User: What is the target, and where does the antibody sit on it?

Advisor: It is CopZ, a copper chaperone from Desulfuribacillus. The site covers the helix carrying its metal-binding cysteine motif, nearby loops, and the end of another helix leading into a strand. All structures and effects on binding here are presumably reasonable guesses by a structure prediction model, not measurements.

User: These are the sequences, with the antibody Fv numbered sequentially along each chain.

Target: MDTNTIKVEGMSCGHCKMSIESALTSLEGVNSAVVNLSNKTVEITFNKNVVNLDKIKEVVEDQGFDVYL

Starting design: VH: QVQLVQSGAEVKKPGASVKVSCKVSGYTFTDLIIHWVRQAPGKGLEWMGGFAPGYGYAIYAQKFQGRVTMTEDTSTDTAYMELSSLRSEDTAVYYCATVELADIYDYGLDPWGQGTLVTVSS VL: QSVVTQPPSVSAAPGQKVTISCSGSSSNIGLFGVSWYQQLPGTAPKLLIYDNSKRPSGIPDRFSGSKSGTSATLGITGLQTGDEADYYCGTDGEDPDVTVFGGGTKLTVL

Folding the sequences together gives this model.
């Protein structure tokens, strides 16, 4: 399991936290996702043999947010 | 239009658990976020947590972490909130309320269920 | 006590205007939108204002909202006796909690 923190812009609401965390935790290989709205970050724990940061970025961007890796 | 109908009033003893239901109609259940909010007699609104049925995912308020569980039954479009280890200060009206998942920037809880009175007394 | 504060009560006569304040911080109201709820006696809360100033369908324009810095304001003009209720502001963003409400304001119409 790898843990990475990514910077995400556009998280301007508590529903942003719900949207991102639920979408990422439904993704195969993601063990956990924790949004910090104040810091504009997402901390992801994932199995690098199943999913990579590019796919994680794609999922977050599909929710309408900008990801900076 | 979305409608939320909650289960009836409950009387519980300290140490018991309660499970309140919230049946959703008039919208796709899995496209909503269901919030649970309580209000003690004469007090203000207190957020308990939110649940996304489409993902089966909940975020609990820190105050209730470890005592609250939010679940669903997609076959009946019903959300549930269960609160354990009840105390007298848990006496309140418990509300469910919604927001559409696609409207994350136009935030506002609308509509609300009618409320479920839970009384905890010995 | 809520981290978002409201005056406990306000009063005004029928036909007058009243404002209700909602005071927070740079970590909540300063970052996120504000909603307002009306709770008539014995009823569930009802959404009046979302995203600082937007009204849902069916809410008359005598209800208005605004936000400046870390504070928000609900305005009610042309007060009616039926406006007598409790009013709550709500906002996102007090990590780890998704939503926080103000302590509520009782409006009395005299």
């Amino acid at each position: 399991m790898d843990t990475n923190t990514i910077k995400v812009e556009g998280m301007s609401c508590g529903h942003c936290k719900m949207s991102i965390e639920s979408a990422l935790t439904s993704l195969e290989g993601v063990n956990s996702a924790v949004v910090n709205l104040s810091n504009k970050t997402v901390e992801i724990t994932f199995n690098k043999n199943v999913v990579n940061l590019d796919k994680i970025k794609e999922v977050v961007e599909d929710q309408g947010f900008d990801v900076y890796l | 239009q979305v409608q939320l109908v909650q289960s009836g009033a409950e009387v519980k003893k300290p140490g018991a658990s309660v499970k309140v239901s919230c049946k959703v109609s008039g919208y796709t259940f899995t496209d909503l976020i269901i919030h649970w909010v309580r209000q003690a007699p004469g007090k203000g609104l207190e957020w308990m947590g939110g649940f996304a049925p489409g993902y089966g995912y909940a975020i609990y308020a820190q105050k209730f972490q470890g005592r609250v569980t939010m679940t669903e039954d997609t076959s009946t479009d019903t959300a549930y909130m269960e609160l354990s280890s009840l105390r007298s200060e848990d006496t309140a009206v418990y509300y469910c309320a919604t927001v559409e998942l696609a409207d994350i920037y136009d935030y506002g809880l609308d509509p609300w269920g009618q409320g479920t009175l839970v009384t905890v007394s010995s | 006590q809520s981290v978002v504060t409201q005056p406990p009560s306000v009063s005004a006569a029928p036909g007058q205007k009243v404002t209700i304040s909602c005071s927070g911080s740079s970590s909540n109201i300063g970052l996120f939108g504000v909603s307002w709820y009306q709770q008539l006696p014995g009823t569930a809360p009802k959404l009046l204002i979302y995203d600082n100033s937007k009204r849902p369908s069916g809410i008359p324009d005598r209800f208005s909202g605004s936000k400046s810095g870390t504070s928000a304001t609900l305005g009610i003009t042309g007060l009616q006796t039926g406006d007598e209720a409790d009013y709550y502001c709500g906002t996102d963003g007090e990590d780890p909690d998704v939503t926080v409400f103000g302590g509520g304001t009782k409006l009395t119409v005299l």

How is it held?

Advisor: Heavy I33, H35 and V99 gather around target H15. Heavy Y55 and Y57, in CDR-H2, lie further along that helix, around target S22. Light F32 covers target S12, C13 and L37, while light D92 hydrogen-bonds to the backbone of target G14. Each design is compared with the baseline, the best so far.

User: What does heavy Y107D + light V98I do?

Advisor: This design is expected to be a stronger binder and becomes the baseline. In CDR-L3, light V98 touches target G14, whereas the longer isoleucine also reaches K17 and M18, plausibly filling spare room. Heavy 107, in CDR-H3, gives up most of its contact with target H15, while heavy A52 and Y57 now meet M18. Neither mutation can take sole credit.

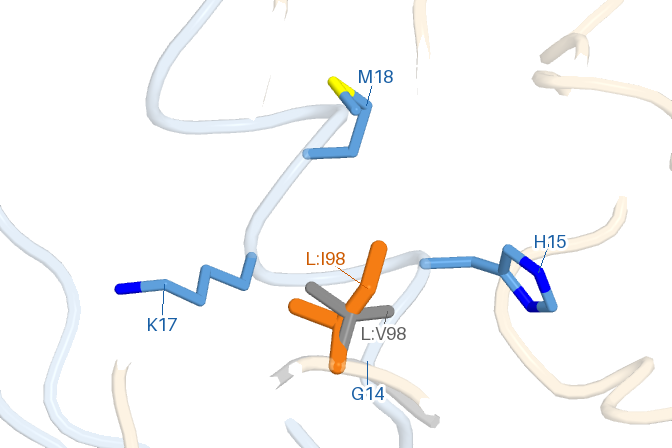
Light V98I beside target G14, H15, K17 and M18, with the old side chain gray, the new one orange and the target blue. Throughout, dashed lines are the polar contacts of just the one model drawn; the text goes by what most predictions agree on, which may be fewer bonds.

User: How about heavy Y57Q + light L31G?

Advisor: Expect a weaker binder, so the baseline stays. Glutamine keeps the tyrosine's hydrogen bond to target E21 and adds one to the S22 backbone, but loses the packing against M18, E21 and T25. Heavy Y55 also leaves target A23 and S26. Light 31, in CDR-L1, is peripheral either way. Polar bonds may be a poor substitute for the ring's broad surface.

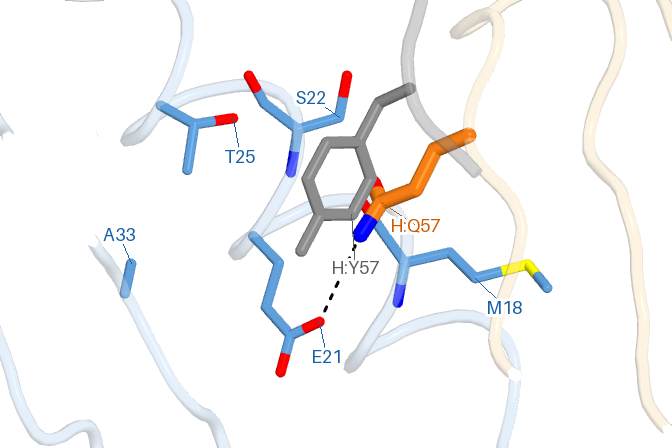
Heavy Y57Q with target M18, E21, S22 and T25.

User: And heavy A52P + Y57L + D107E?

Advisor: A much weaker binder is expected, and it is set aside. No reliable pose emerges, so the new contacts are unknown. In the baseline, heavy A52 rests on target M18 and heavy D107 only grazes H15. Proline could distort CDR-H2, and leucine cannot make the tyrosine's hydrogen bond to target E21.

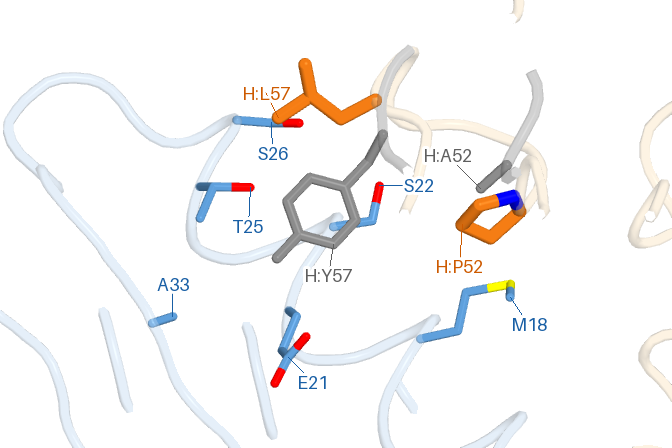
Heavy Y57L and A52P near target M18, E21, S22 and T25.

User: What comes of heavy A52V + Y105R?

Advisor: The pair is expected to give a stronger binder, and both mutations carry forward. Valine keeps alanine's contact with target M18 and adds S22, although heavy Y57 slips off M18. Heavy 105, in CDR-H3, goes from brushing target S12 and C13 to having no stable contact. A snugger fit at heavy 52 is the likelier explanation.

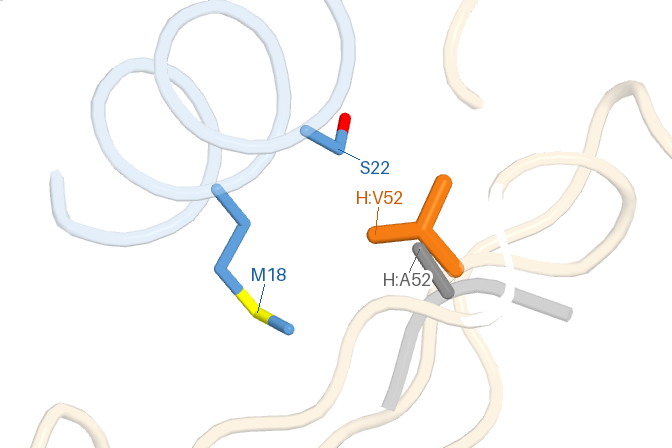
Heavy A52V beside target M18 and S22.

User: What about light E94L + P96N?

Advisor: Expected binding is about the same, and the baseline stands. These CDR-L3 positions start without lasting contacts; leucine then skims target L37 and S38, and asparagine skims K17. Meanwhile light D95 loses its salt bridge to target K17, and the heavy D106 backbone its hydrogen bond to H15.

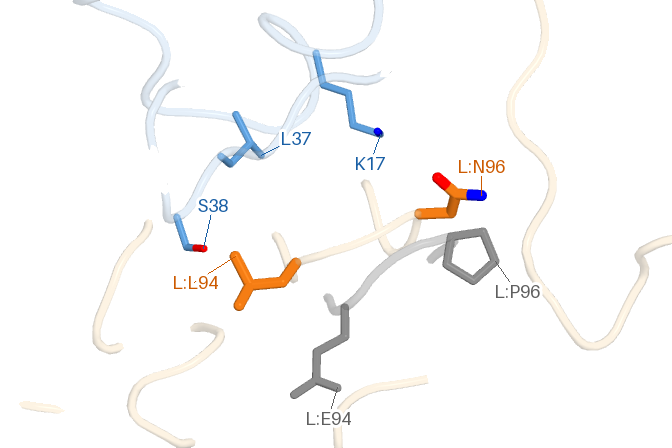
Light E94L and P96N near target K17, L37 and S38.

User: How does heavy Y57N + light F32L fare?

Advisor: It is expected to be a weaker binder and is not kept. Asparagine hydrogen-bonds to target T25 but gives up the tyrosine's hold on E21 and S22. Leucine at light 32 retains target L37 while losing S12 and C13. Contacts gained elsewhere, with target G64 and S38, apparently cannot make up for the missing rings.

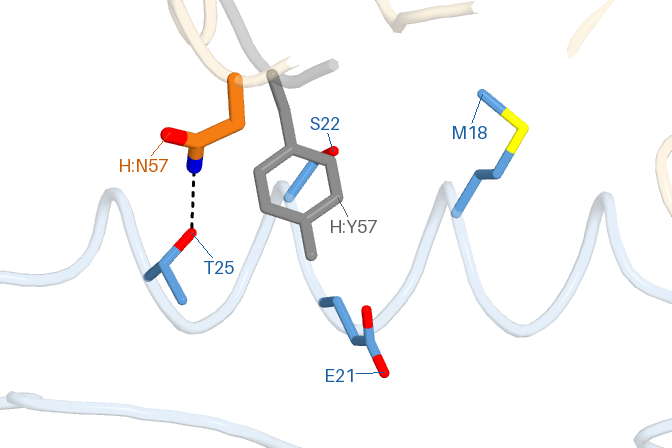
Heavy Y57N with target M18, E21, S22 and T25.

User: And heavy V52L + Y55M + Y57V?

Advisor: The prediction is a far weaker binder, leaving the baseline in place. There is no trustworthy pose to inspect. All these residues meet target S22 in the baseline, with heavy Y55 extending to A23 and S26. Removing both rings while enlarging heavy 52 may spoil the fit of CDR-H2 against the helix.

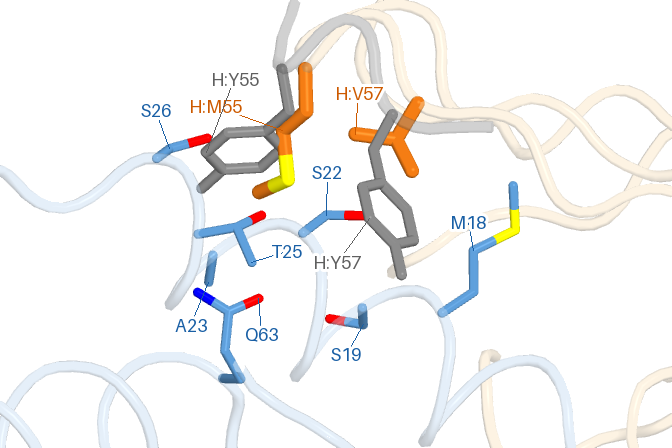
Heavy Y55M and Y57V near target M18, S22, A23, T25 and S26.

User: What does heavy D103P do alone?

Advisor: It is expected to bind about as well as the baseline and is not adopted. Neither aspartate nor proline makes a lasting target contact, so this part of CDR-H3 seems to tolerate a stiffer backbone without profiting here.

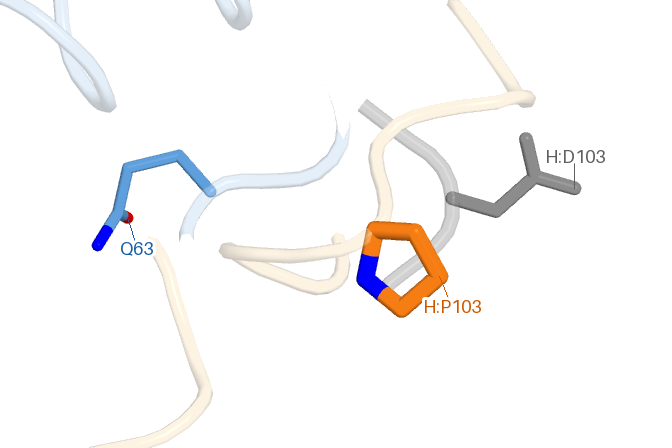
Heavy D103P near target Q63, with the old binder laid onto the new pose.

User: How about heavy Y57R + L101H + light I98H?

Advisor: This should be a much weaker binder, and it is dropped. With no dependable pose, only the old contacts offer clues. Heavy L101 merely grazes target S19, but light I98 fits against G14, K17 and M18, where polar histidine may sit badly. Arginine could in principle pair with target E21, yet lacks the tyrosine's ring.

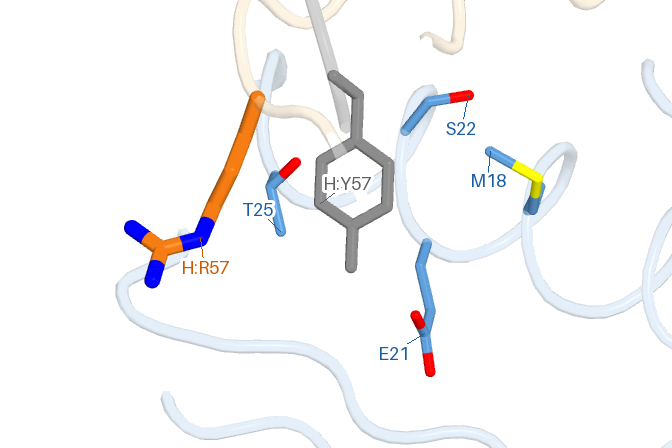
Heavy Y57R near target M18, E21, S22 and T25, with the variant laid onto the earlier design's pose.

User: And heavy V52L + Y57R + light D92K?

Advisor: Here too a far weaker binder is expected, so nothing carries forward. The pose is too uncertain to read. Light D92 lies against target C13 and accepts a backbone hydrogen bond from G14, which a lysine side chain cannot do. Leucine might also crowd target M18, and the tyrosine at E21 is gone.

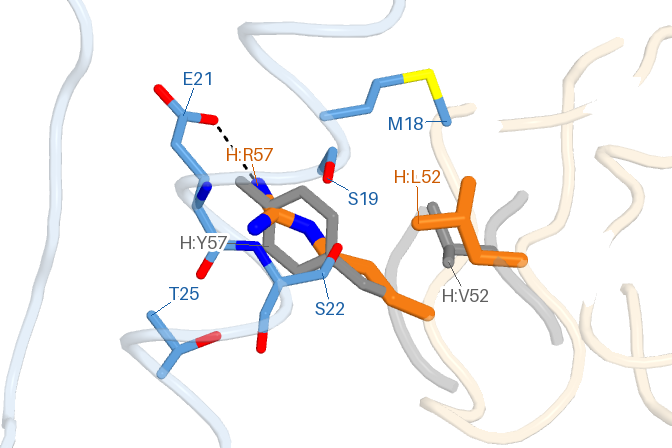
Heavy Y57R and V52L near target M18, S19, E21 and S22.

User: What happens with heavy A102K + I104P + light E94L?

Advisor: These yield a new baseline, expected to be a stronger binder. None of the old residues holds a steady contact in the previous baseline. Now heavy K102 forms a salt bridge with target D62 and rests on Q63, while heavy P104 meets H15, C16 and F65. The heavy L101 backbone also hydrogen-bonds to target S19. Light L94 only skims target L37 and S38, so CDR-H3 probably supplies the gain.

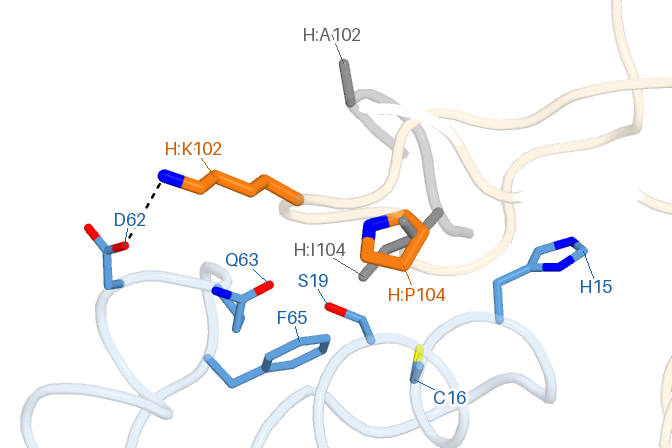
Heavy I104P and A102K with target H15, C16, D62, Q63 and F65.

User: What about heavy V52I + D106L?

Advisor: The expectation is a much weaker binder, and the baseline holds. Isoleucine keeps target M18 but loses S22. Heavy 106 trades glancing contact with target S12 and C13 for a backbone hydrogen bond to H15, while heavy L101 loses its bond to S19. Crowding at heavy 52 or an altered CDR-H3 could contribute, though these modest shifts hardly explain so large a drop.

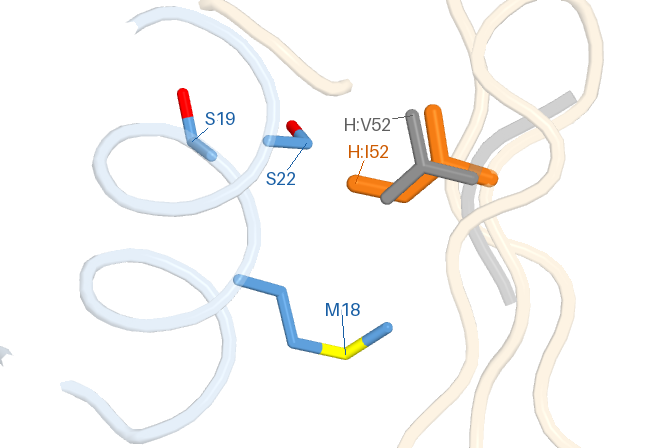
Heavy V52I beside target M18, S19 and S22.

User: And heavy D103P + light G30E + P96N?

Advisor: Together they are expected to make a stronger binder, and all are kept. Heavy D103 has a backbone hydrogen bond with target Q63 in this baseline; proline exchanges it for packing on G64 and F65. Heavy K102 gains a bond to the target D62 backbone, though heavy P104 leaves F65 and light D95 loses its K17 salt bridge. Light 30 stays clear of the target, and light N96 just brushes K17. D103P made no difference earlier, so it may need the remodeled loop, or the light mutations may contribute.

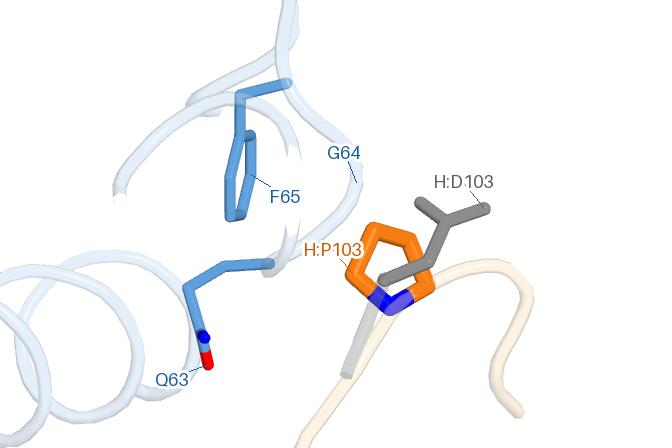
Heavy D103P with target Q63, G64 and F65.

User: How does heavy L101T + light F32M compare?

Advisor: It comes out as a weaker binder in the prediction and is left behind. Threonine preserves the backbone hydrogen bond to target S19 but loses leucine's packing there. Methionine, like leucine earlier at light 32, touches target L37 without covering S12 and C13, which suggests that a flat ring suits this patch.

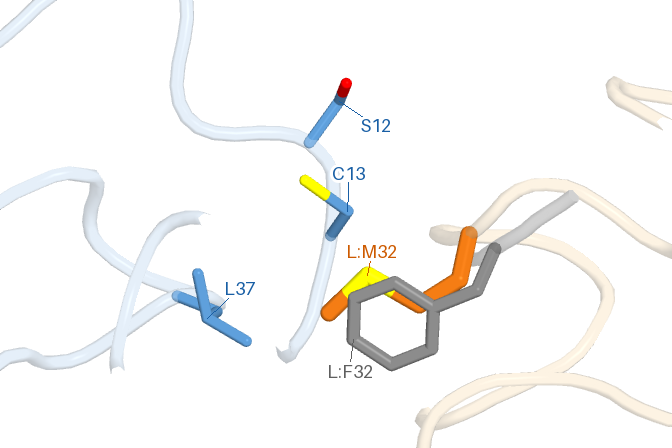
Light F32M beside target S12, C13 and L37.

User: What does light T99V do?

Advisor: This single mutation is expected to give a stronger binder, and it joins the baseline. It replaces a hydroxyl with a methyl group in CDR-L3. Both residues only graze target H15, so the contacts do not explain the gain.

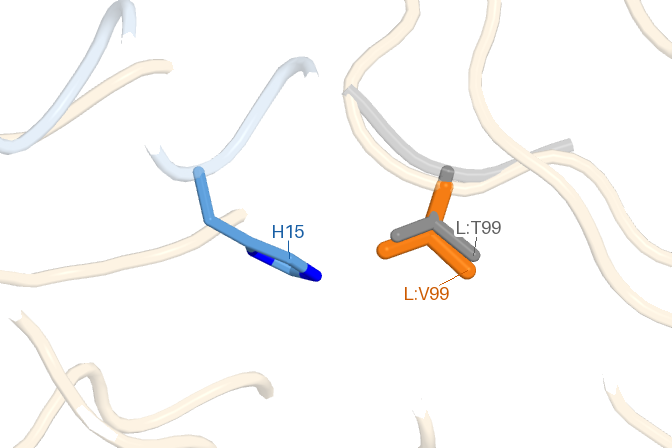
Light T99V near target H15.

User: Which design is best overall?

Advisor: That last one, expected to be a much stronger binder than the start, with a confidently modelled interface. It carries heavy A52V + A102K + D103P + I104P + Y105R + Y107D and light G30E + E94L + P96N + V98I + T99V.

Final design: VH: QVQLVQSGAEVKKPGASVKVSCKVSGYTFTDLIIHWVRQAPGKGLEWMGGFVPGYGYAIYAQKFQGRVTMTEDTSTDTAYMELSSLRSEDTAVYYCATVELKPPRDDGLDPWGQGTLVTVSS VL: QSVVTQPPSVSAAPGQKVTISCSGSSSNIELFGVSWYQQLPGTAPKLLIYDNSKRPSGIPDRFSGSKSGTSATLGITGLQTGDEADYYCGTDGLDNDIVVFGGGTKLTVL

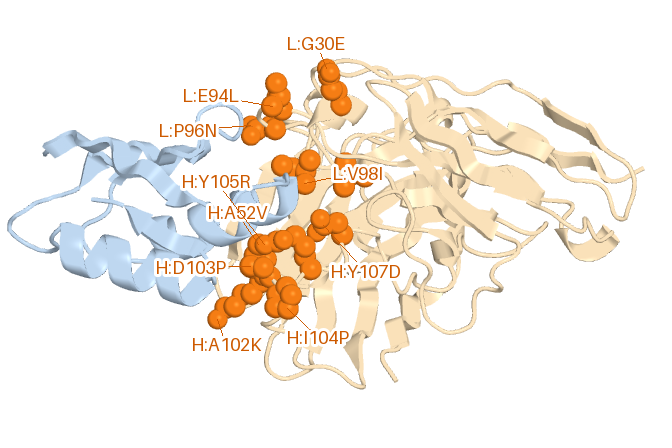
The whole final complex, with the target pale blue, the binder pale orange and side chains that differ from the start as orange spheres.

User: So what does this target want from a binder?

Advisor: The predictions favor close packing around target H15 and M18. Heavy I33, H35 and V99 surround H15, with H35 adding a hydrogen bond. M18 takes aliphatic side chains: heavy I33, V52 and I59, and light I98. Further along the helix, they favor tyrosines at heavy 55 and 57, which combine broad surfaces with hydrogen bonds to target Q63 and E21.

On one flank, they favor an aromatic ring at light 32 over target S12, C13 and L37, an acceptor at light 92 for the G14 backbone, and valine at light 99. On the other, they favor heavy L101 on target S19, lysine at heavy 102 by D62, and prolines at heavy 103 and 104, the former against G64 and F65.

They argue against replacing heavy Y57 or light F32, putting proline or anything larger than valine at heavy 52, reversing the charge at light 92, or using histidine at light 98. Each of those changes comes with other mutations, so the individual warnings remain inferences.